The target is a DUF2493 domain-containing protein.

Target sequence: MRYVVSGSRIWSPSGQRVIRSIIQRWVVGLPADTVIVHGGARGVDTWVQQTAELYELKTEIYYPDWKKHGKAAGVIRNQQMINTKPDRVAIFWNGTSRGTKDMIDRALKAGISVEVPLTGDVLHPPETIT

Starting nanobody sequence: QVQLVETGGGLVQAGGSLRLSCAASGRTFSNYHMAWFRQAPGTEREFVALIGRDGGTLYADSVKGRFVISRDNDKNMAYLQMNSLKSEDTAIYYCGAKEYGRHRNPTSPDSYDYWGQGTQVTVSS

Structure prediction before any mutation:
């Protein structure tokens, strides 16, 4: 199973404690053959990488190429991760970061459901109109 | 093969601090998850803290905010700084090493390949 992970880089101290606990609980529930795909940013990406290492899950990291793409590197990297055709996207969002919102929008546009482990919600792509 | 030796245990008053050390033999120390477990009489070994190869950490809820695990790969050492000790922390503390690639739950004692002999920590009221 392939999961793309995205989340905010900046958290309050109390928010960081909560989201790191949620990340651990989420990782513990993953199948042993899971591949976690993330963008290598600080914050959620780093904490997911560290937790995946502790549980020995495979990771794939898509770093933005700032030299090649400048300010567009982040959104290009997000699309590269979606282009790997993940089974699911998991979002750890503080509600304000634009990079995490960009990933949500791209996943839904690509027909991929978005899990929100903090709330337990799942965001579904638009259904066909009959 | 890895040999582990714990030091730094002893008697301390409640609210006090201790620092446990775990010396590991072997050139492959950097490829191990290192952990501390503890065991009180009549109980199973209980997970306390672990530190992965990349420095990521995980703590049992009962010690979170009071204990800090660290490692020094150059010296083949793992450490447990224990602050704000309580009587419930009284136990034999064991250092464990788990080779990466076993794909086992790192908070389970059954997942660990090597253990030290343990060091006693006693917290008096």
């Amino acid at each position: 199973m392939r999961y793309v992970v995205s989340g905010s880089r900046i958290w309050s101290p109390s928010g960081q404690r909560v989201i790191r606990s949620i990340i651990q609980r989420w990782v513990v529930g993953l199948p042993a053959d899971t591949v976690i795909v993330h963008g290598g940013a600080r914050g959620v990406d780093t904490w997911v990488q560290q937790t995946a290492e502790l549980y020995e899950l495979k990771t794939e990291i898509y770093y933005p190429d700032w030299k090649k793409h400048g300010k567009a590197a982040g959104v290009i990297r997000n699309q590269q991760m979606i282009n790997t055709k993940p089974d699911r996207v998991a979002i750890f969002w503080n509600g304000t970061s634009r990079g995490t919102k960009d990933m949500i929008d791209r996943a839904l546009k690509a027909g991929i459901s978005v899990e929100v482990p903090l709330t337990g919600d799942v965001l579904h792509p638009p259904e066909t109109i009959t | 093969q890895v040999q582990l030796v714990e030091t730094g245990g002893g008697l301390v008053q409640a609210g006090g601090s201790l620092r446990l050390s775990c010396a590991a033999s072997g050139r492959t120390f950097s490829n191990y998850h290192m952990a501390w477990f503890r065991q009180a009489p009549g109980t199973e070994r209980e997970f306390v803290a672990l530190i992965g190869r990349d420095g990521g950490t995980l703590y049992a809820d009962s010690v979170k905010g009071r204990f800090v695990i660290s490692r020094d790969n150059d010296k083949n050492m793992a450490y447990l700084q224990m602050n704000s000790l309580k009587s419930e922390d009284t136990a034999i503390y064991y250092c464990g090493a788990k080779e990466y690639g076993r794909h086992r739950n790192p908070t389970s004692p059954d997942s660990y390949d090597y253990w030290g002999q343990g060091t006693q920590v006693t917290v008096s009221s």

The structures and binding effects we discuss may be plausible, but all are computed rather than measured.

## Variant 1: G101P

We begin in the binder's CDR3 loop with G101P, and predicted affinity decreases. The original glycine uses its backbone to hydrogen-bond to E56, an acidic residue in a target loop. With proline, the model cannot place the binder reliably. Proline has no amide hydrogen and restricts the backbone's shape, and either change could disturb that bond. We keep the starting design.

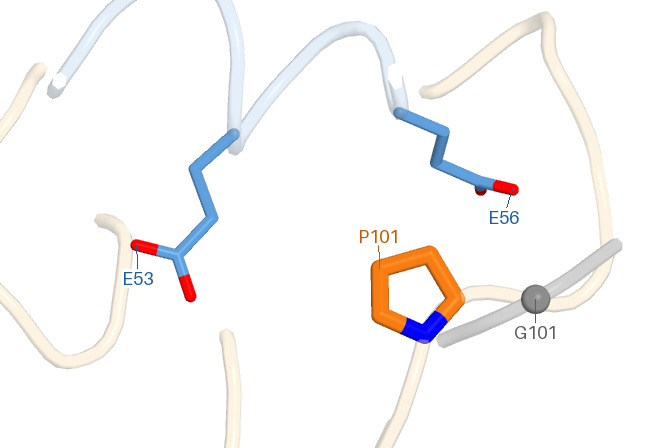
Binder substitution G101P near target E53 and E56, with the old side chain in gray, the new one in orange and target residues in blue. In every panel, a dashed line is a polar contact in that particular model; a bond that most other predictions lack is treated as absent in the text.

## Variant 2: G101S and N105D

Pairing G101S with N105D, also in CDR3, gives what is expected to be a weaker binder. Before the change, G101 bonds to target E56 and N105 just grazes target Y55. Afterward, the binding arrangement is uncertain. Serine may crowd the loop, or aspartate may be unwelcome near an acidic surface, but we cannot separate the two. Neither is kept.

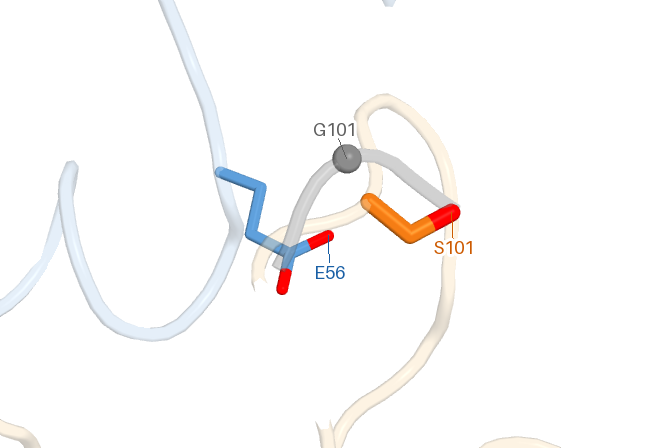
Binder substitution G101S, shown with target E56.

## Variant 3: G101F

With G101F, predicted affinity decreases sharply. The model no longer settles on a complex, so we cannot follow the backbone bond to target E56. A reasonable inference is that an aromatic ring has no room where the binder's main chain comes so close to the target.

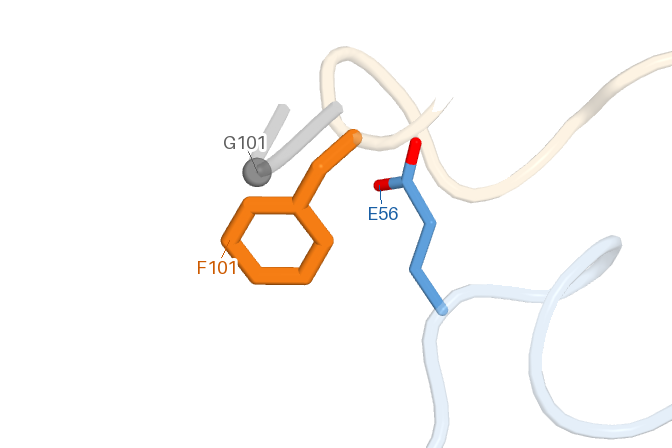
Target E56 beside the binder's G101F substitution.

## Variant 4: G101A

G101A makes the nanobody less likely to bind, by the model. Alanine adds only a methyl group, yet the arrangement that bonds this position to target E56 again becomes uncertain. Taken together, these variants suggest that the loop needs glycine's small size, or a backbone shape that glycine adopts more easily. G101 stays.

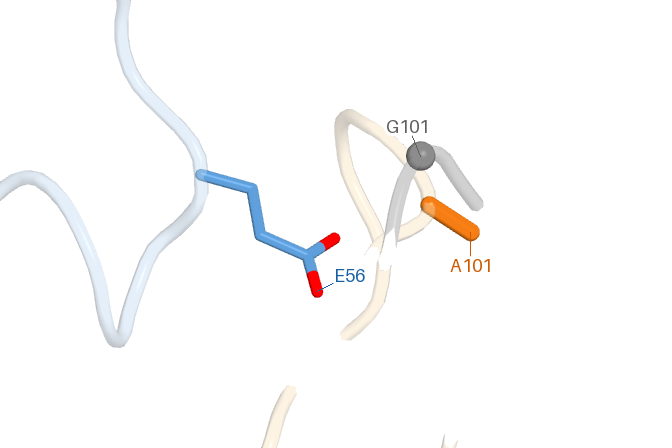
The binder's G101A substitution, with target E56.

## Variant 5: L58S

Moving to CDR2, we try L58S, and predicted affinity is essentially unchanged. Leucine rests against Q24 in a target helix, whereas serine hydrogen-bonds to that same glutamine. The polar contact seems to make up for the lost packing and no more, so a new hydrogen bond need not be a net gain. We retain leucine.

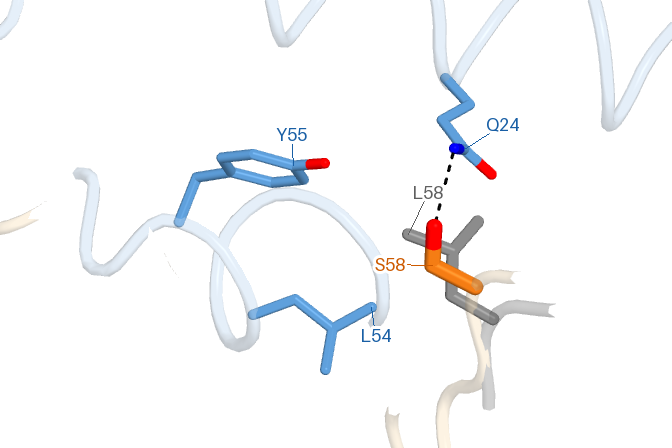
Binder substitution L58S, with target Q24, L54 and Y55.

## Variant 6: R53Y and H103V

This variant combines R53Y in CDR2 with H103V in CDR3, and it is expected to be a much weaker binder. In the starting design, binder R53 forms a salt bridge with target E53. Binder H103 hydrogen-bonds to target E56 through its own backbone, while its side chain bonds to that residue's backbone.

The variant yields no dependable complex. Tyrosine lacks the positive charge and valine's side chain cannot hydrogen-bond, so either could be responsible. We drop both.

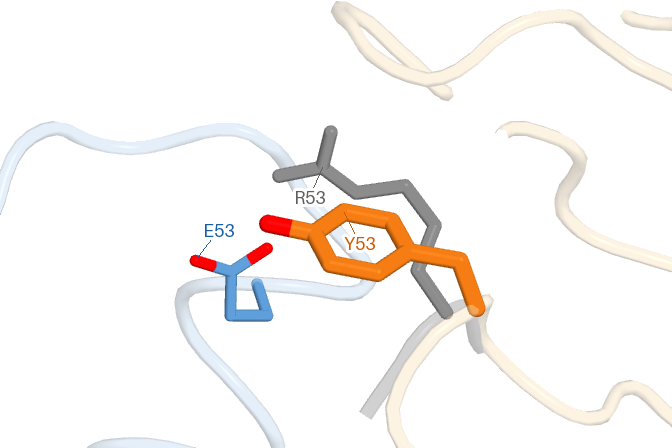
Binder substitution R53Y near target E53, with the variant laid onto the earlier design's pose.

## Variant 7: D54E and R102K

Next come D54E in CDR2 and R102K in CDR3, and predicted affinity increases. Binder E54 lies against target E53 as the aspartate does, but now brings the negative charges close together. Binder R102 has a backbone hydrogen bond to target E56, which K102 only brushes. Elsewhere, binder L58 gains packing against target L54.

That contact between leucines may help, but the changes at the substituted positions do not explain the gain, and we cannot credit either substitution alone. Both carry forward in the best design so far.

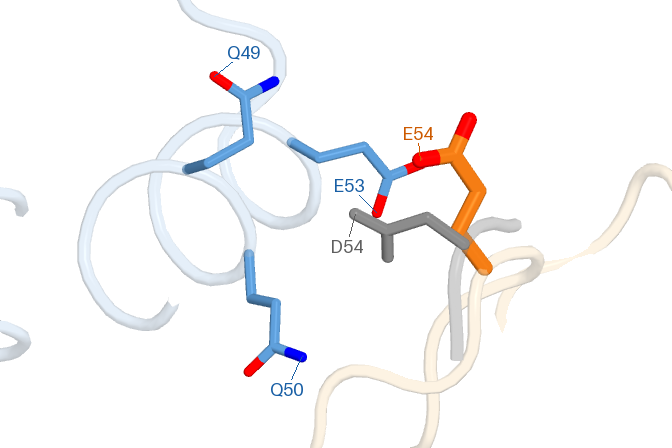
Binder substitution D54E, with target Q49, Q50 and E53.

## Variant 8: Y112I

Y112I, toward the end of CDR3, leaves the nanobody about as likely to bind, by the model. Neither tyrosine nor isoleucine makes lasting contact with the target, which probably explains why the ring matters so little here. The best design so far keeps Y112.

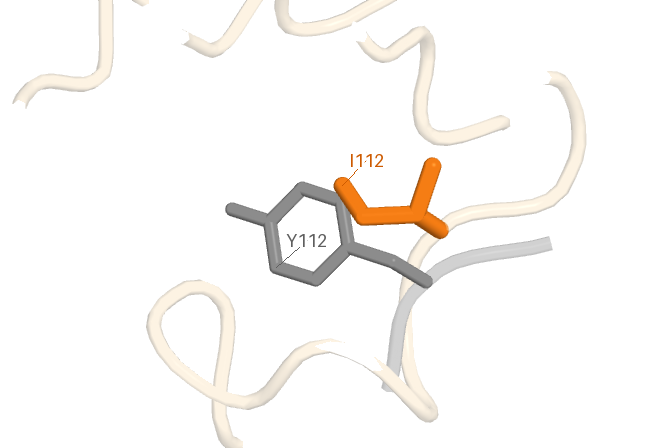
Binder substitution Y112I, with no target residue close enough to be drawn.

## Variant 9: G52W

Back in CDR2, G52W brings a large decrease in predicted affinity. The glycine lightly touches L54 on a target helix, and with tryptophan the model finds no convincing placement. Light contact need not mean spare room: a large ring here could push the neighboring binder R53 away from target E53. We keep glycine.

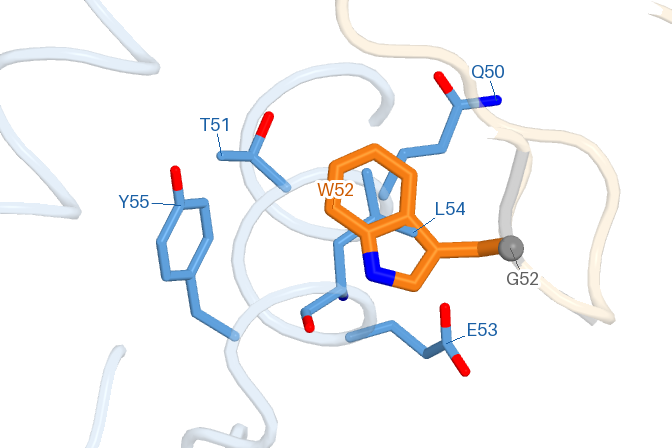
Binder substitution G52W, with the variant laid onto the earlier design's pose beside target Q50, T51, E53, L54 and Y55.

## Variant 10: N105P

With N105P in CDR3, the nanobody is expected to be a stronger binder. Asparagine only skims target Y55, and proline makes no consistent target contact, so we look elsewhere. The backbones of binder R53 and H103 gain hydrogen bonds to target E53 and E56, respectively. Binder E54 gains a hydrogen bond to target Q49, and its charge no longer sits close to that of target E53.

Proline may hold CDR3 in a shape that seats the whole interface better. N105P joins D54E and R102K in the best design so far.

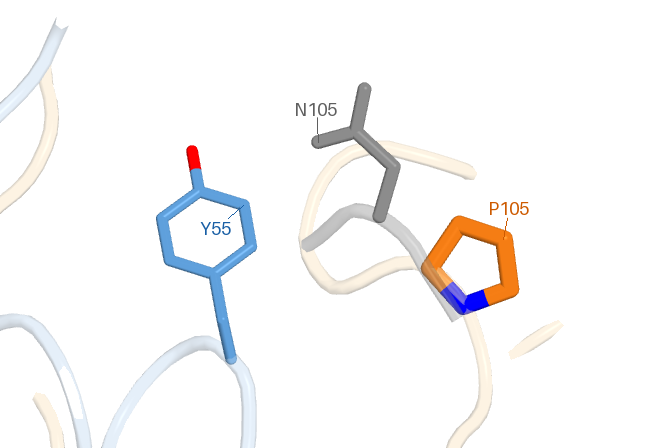
The binder's N105P substitution, shown with target Y55.

## Variant 11: G52I and H103R

Together, G52I in CDR2 and H103R in CDR3 make binding far less likely, by the model. In the best design so far, G52 grazes target E53 and L54, while H103 lies against target E56 and makes a backbone hydrogen bond to it. The variant has no trustworthy placement. Isoleucine may crowd the helix, and arginine may fit poorly despite a charge that complements E56. We cannot apportion the loss, and we keep neither.

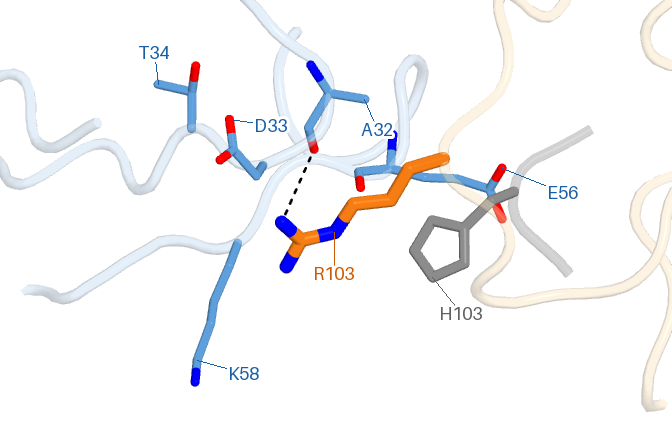
Binder substitution H103R, with target A32, D33, T34, E56 and K58.

## Variant 12: L50W

At the start of CDR2 we try L50W, and predicted affinity decreases steeply. Binder L50 makes a hydrophobic contact with target L54, while the tryptophan variant cannot be positioned with any certainty. Both side chains are hydrophobic, so size or shape is the likelier problem. L50 stays.

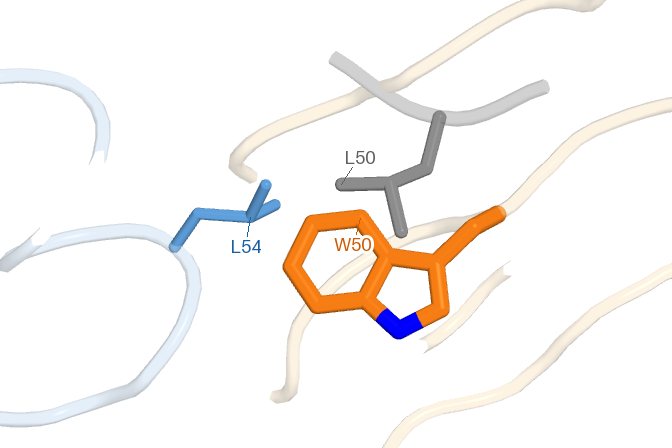
Binder substitution L50W beside target L54.

## Variant 13: R53G

R53G, in CDR2, is expected to give a far weaker binder. Arginine holds target E53 through both a salt bridge and a backbone hydrogen bond. With glycine, the model leaves the complex unresolved. This time position 53 changes alone, so we have direct evidence that the prediction depends on it, probably through the charge, although glycine may also loosen the loop. We keep arginine.

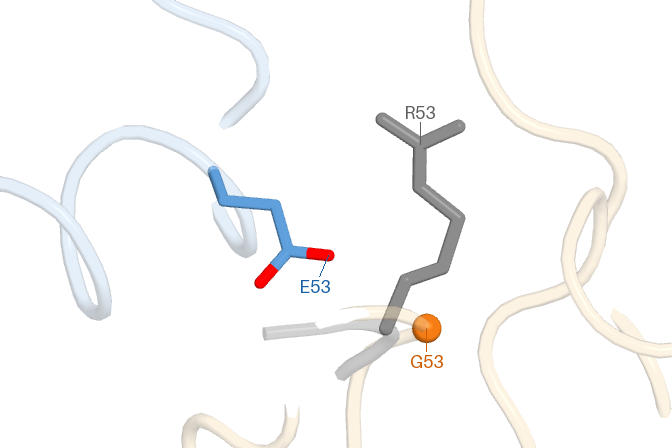
The binder's R53G substitution, with target E53.

## Variant 14: G55L

Still in CDR2, we make G55L, and predicted affinity increases. Glycine and leucine both have only marginal contact with target Q50, so local packing does not explain the result. Over in CDR3, the side chain of binder H103 recovers a hydrogen bond to the backbone of target E56, as seen in the starting design. Perhaps leucine adjusts how the nanobody sits. G55L enters the best design so far.

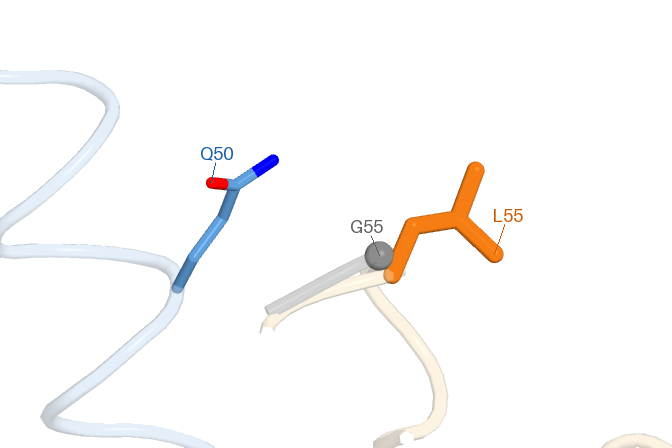
Binder substitution G55L near target Q50.

## Variant 15: L50W and Y112I

Combining L50W in CDR2 with Y112I in CDR3 makes the nanobody much less likely to bind, by the model. Beforehand, L50 sits against target L54 and Y112 has no persistent target contact. Afterward, there is no reliable complex to inspect. Tryptophan is the likely cause, since on earlier designs L50W alone gives a large predicted loss and Y112I alone is neutral. Neither is kept.

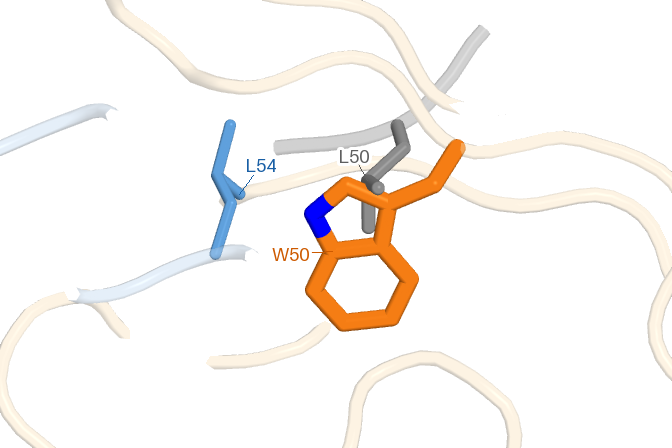
The binder's L50W substitution from this pair, with target L54.

## Variant 16: L50W

We now make L50W alone on the design carrying G55L, and predicted affinity decreases greatly. Leucine's contact with target L54 again gives way to an uncertain placement. The loss therefore does not require Y112I, and G55L does not rescue it, which supports the idea that tryptophan is too bulky here. We keep leucine.

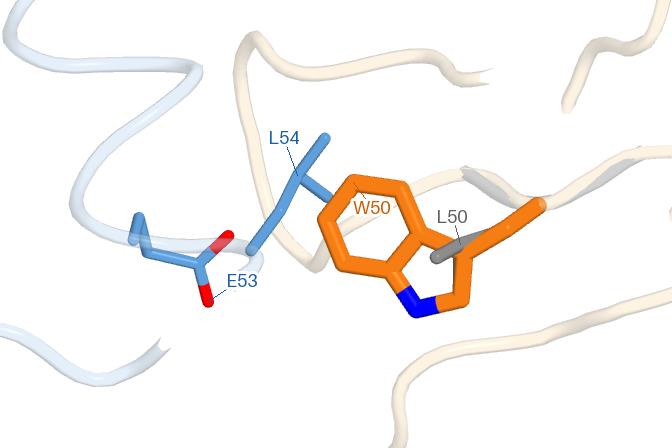
Binder substitution L50W near target E53 and L54, with the variant laid onto the earlier design's pose.

## The final design and what the predictions favor

The best design overall is variant 14, which carries D54E, G55L, R102K and N105P. It is expected to be a much stronger binder than the starting nanobody, and the model is confident about its interface.

Final sequence: QVQLVETGGGLVQAGGSLRLSCAASGRTFSNYHMAWFRQAPGTEREFVALIGRELGTLYADSVKGRFVISRDNDKNMAYLQMNSLKSEDTAIYYCGAKEYGKHRPPTSPDSYDYWGQGTQVTVSS

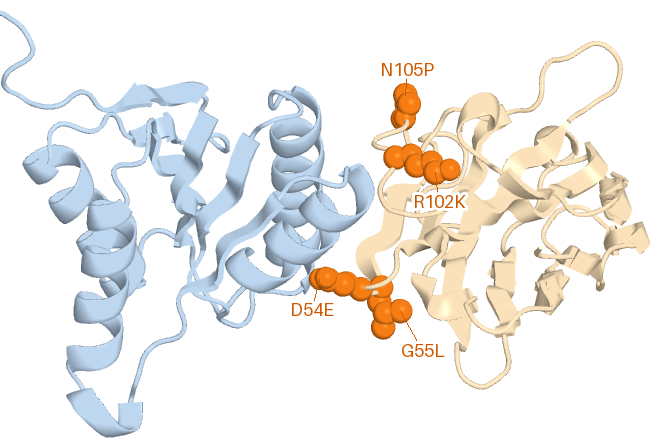
The whole final complex, with the target in pale blue, the binder in pale orange and side chains that differ from the start as orange spheres.

So what does this target want? First, the predictions favor positive charges and hydrogen bonds around its E53 and E56. Target E53 takes a salt bridge from binder R53 and a hydrogen bond from binder H33 in CDR1. Target E56 takes a salt bridge from binder K98 and backbone hydrogen bonds from binder G101, K102 and H103, with the histidine side chain also bonding to its backbone. Binder Y100 lies against both glutamates. No variant changes H33, K98 or Y100, so their roles rest on the modelled contacts alone.

Second, the predictions favor moderately sized hydrophobic side chains around target L54 and Y55. Binder L50 and L58 meet the leucine, while binder L58 and P106 meet the tyrosine, although serine does about as well at position 58 in the starting design. Polar contacts complete the site: binder E54 bonds to target Q49 and, through its backbone, to Q50, and the backbone of binder T57 bonds to target Q24.

Finally, the predictions favor leucine at binder position 55 and proline at 105, which have little direct contact and may act through loop shape, along with E54 and K102 as a pair. They argue against replacing the binder's G101, stripping away its R53 side chain, or putting a residue as bulky as tryptophan at its positions 50 or 52.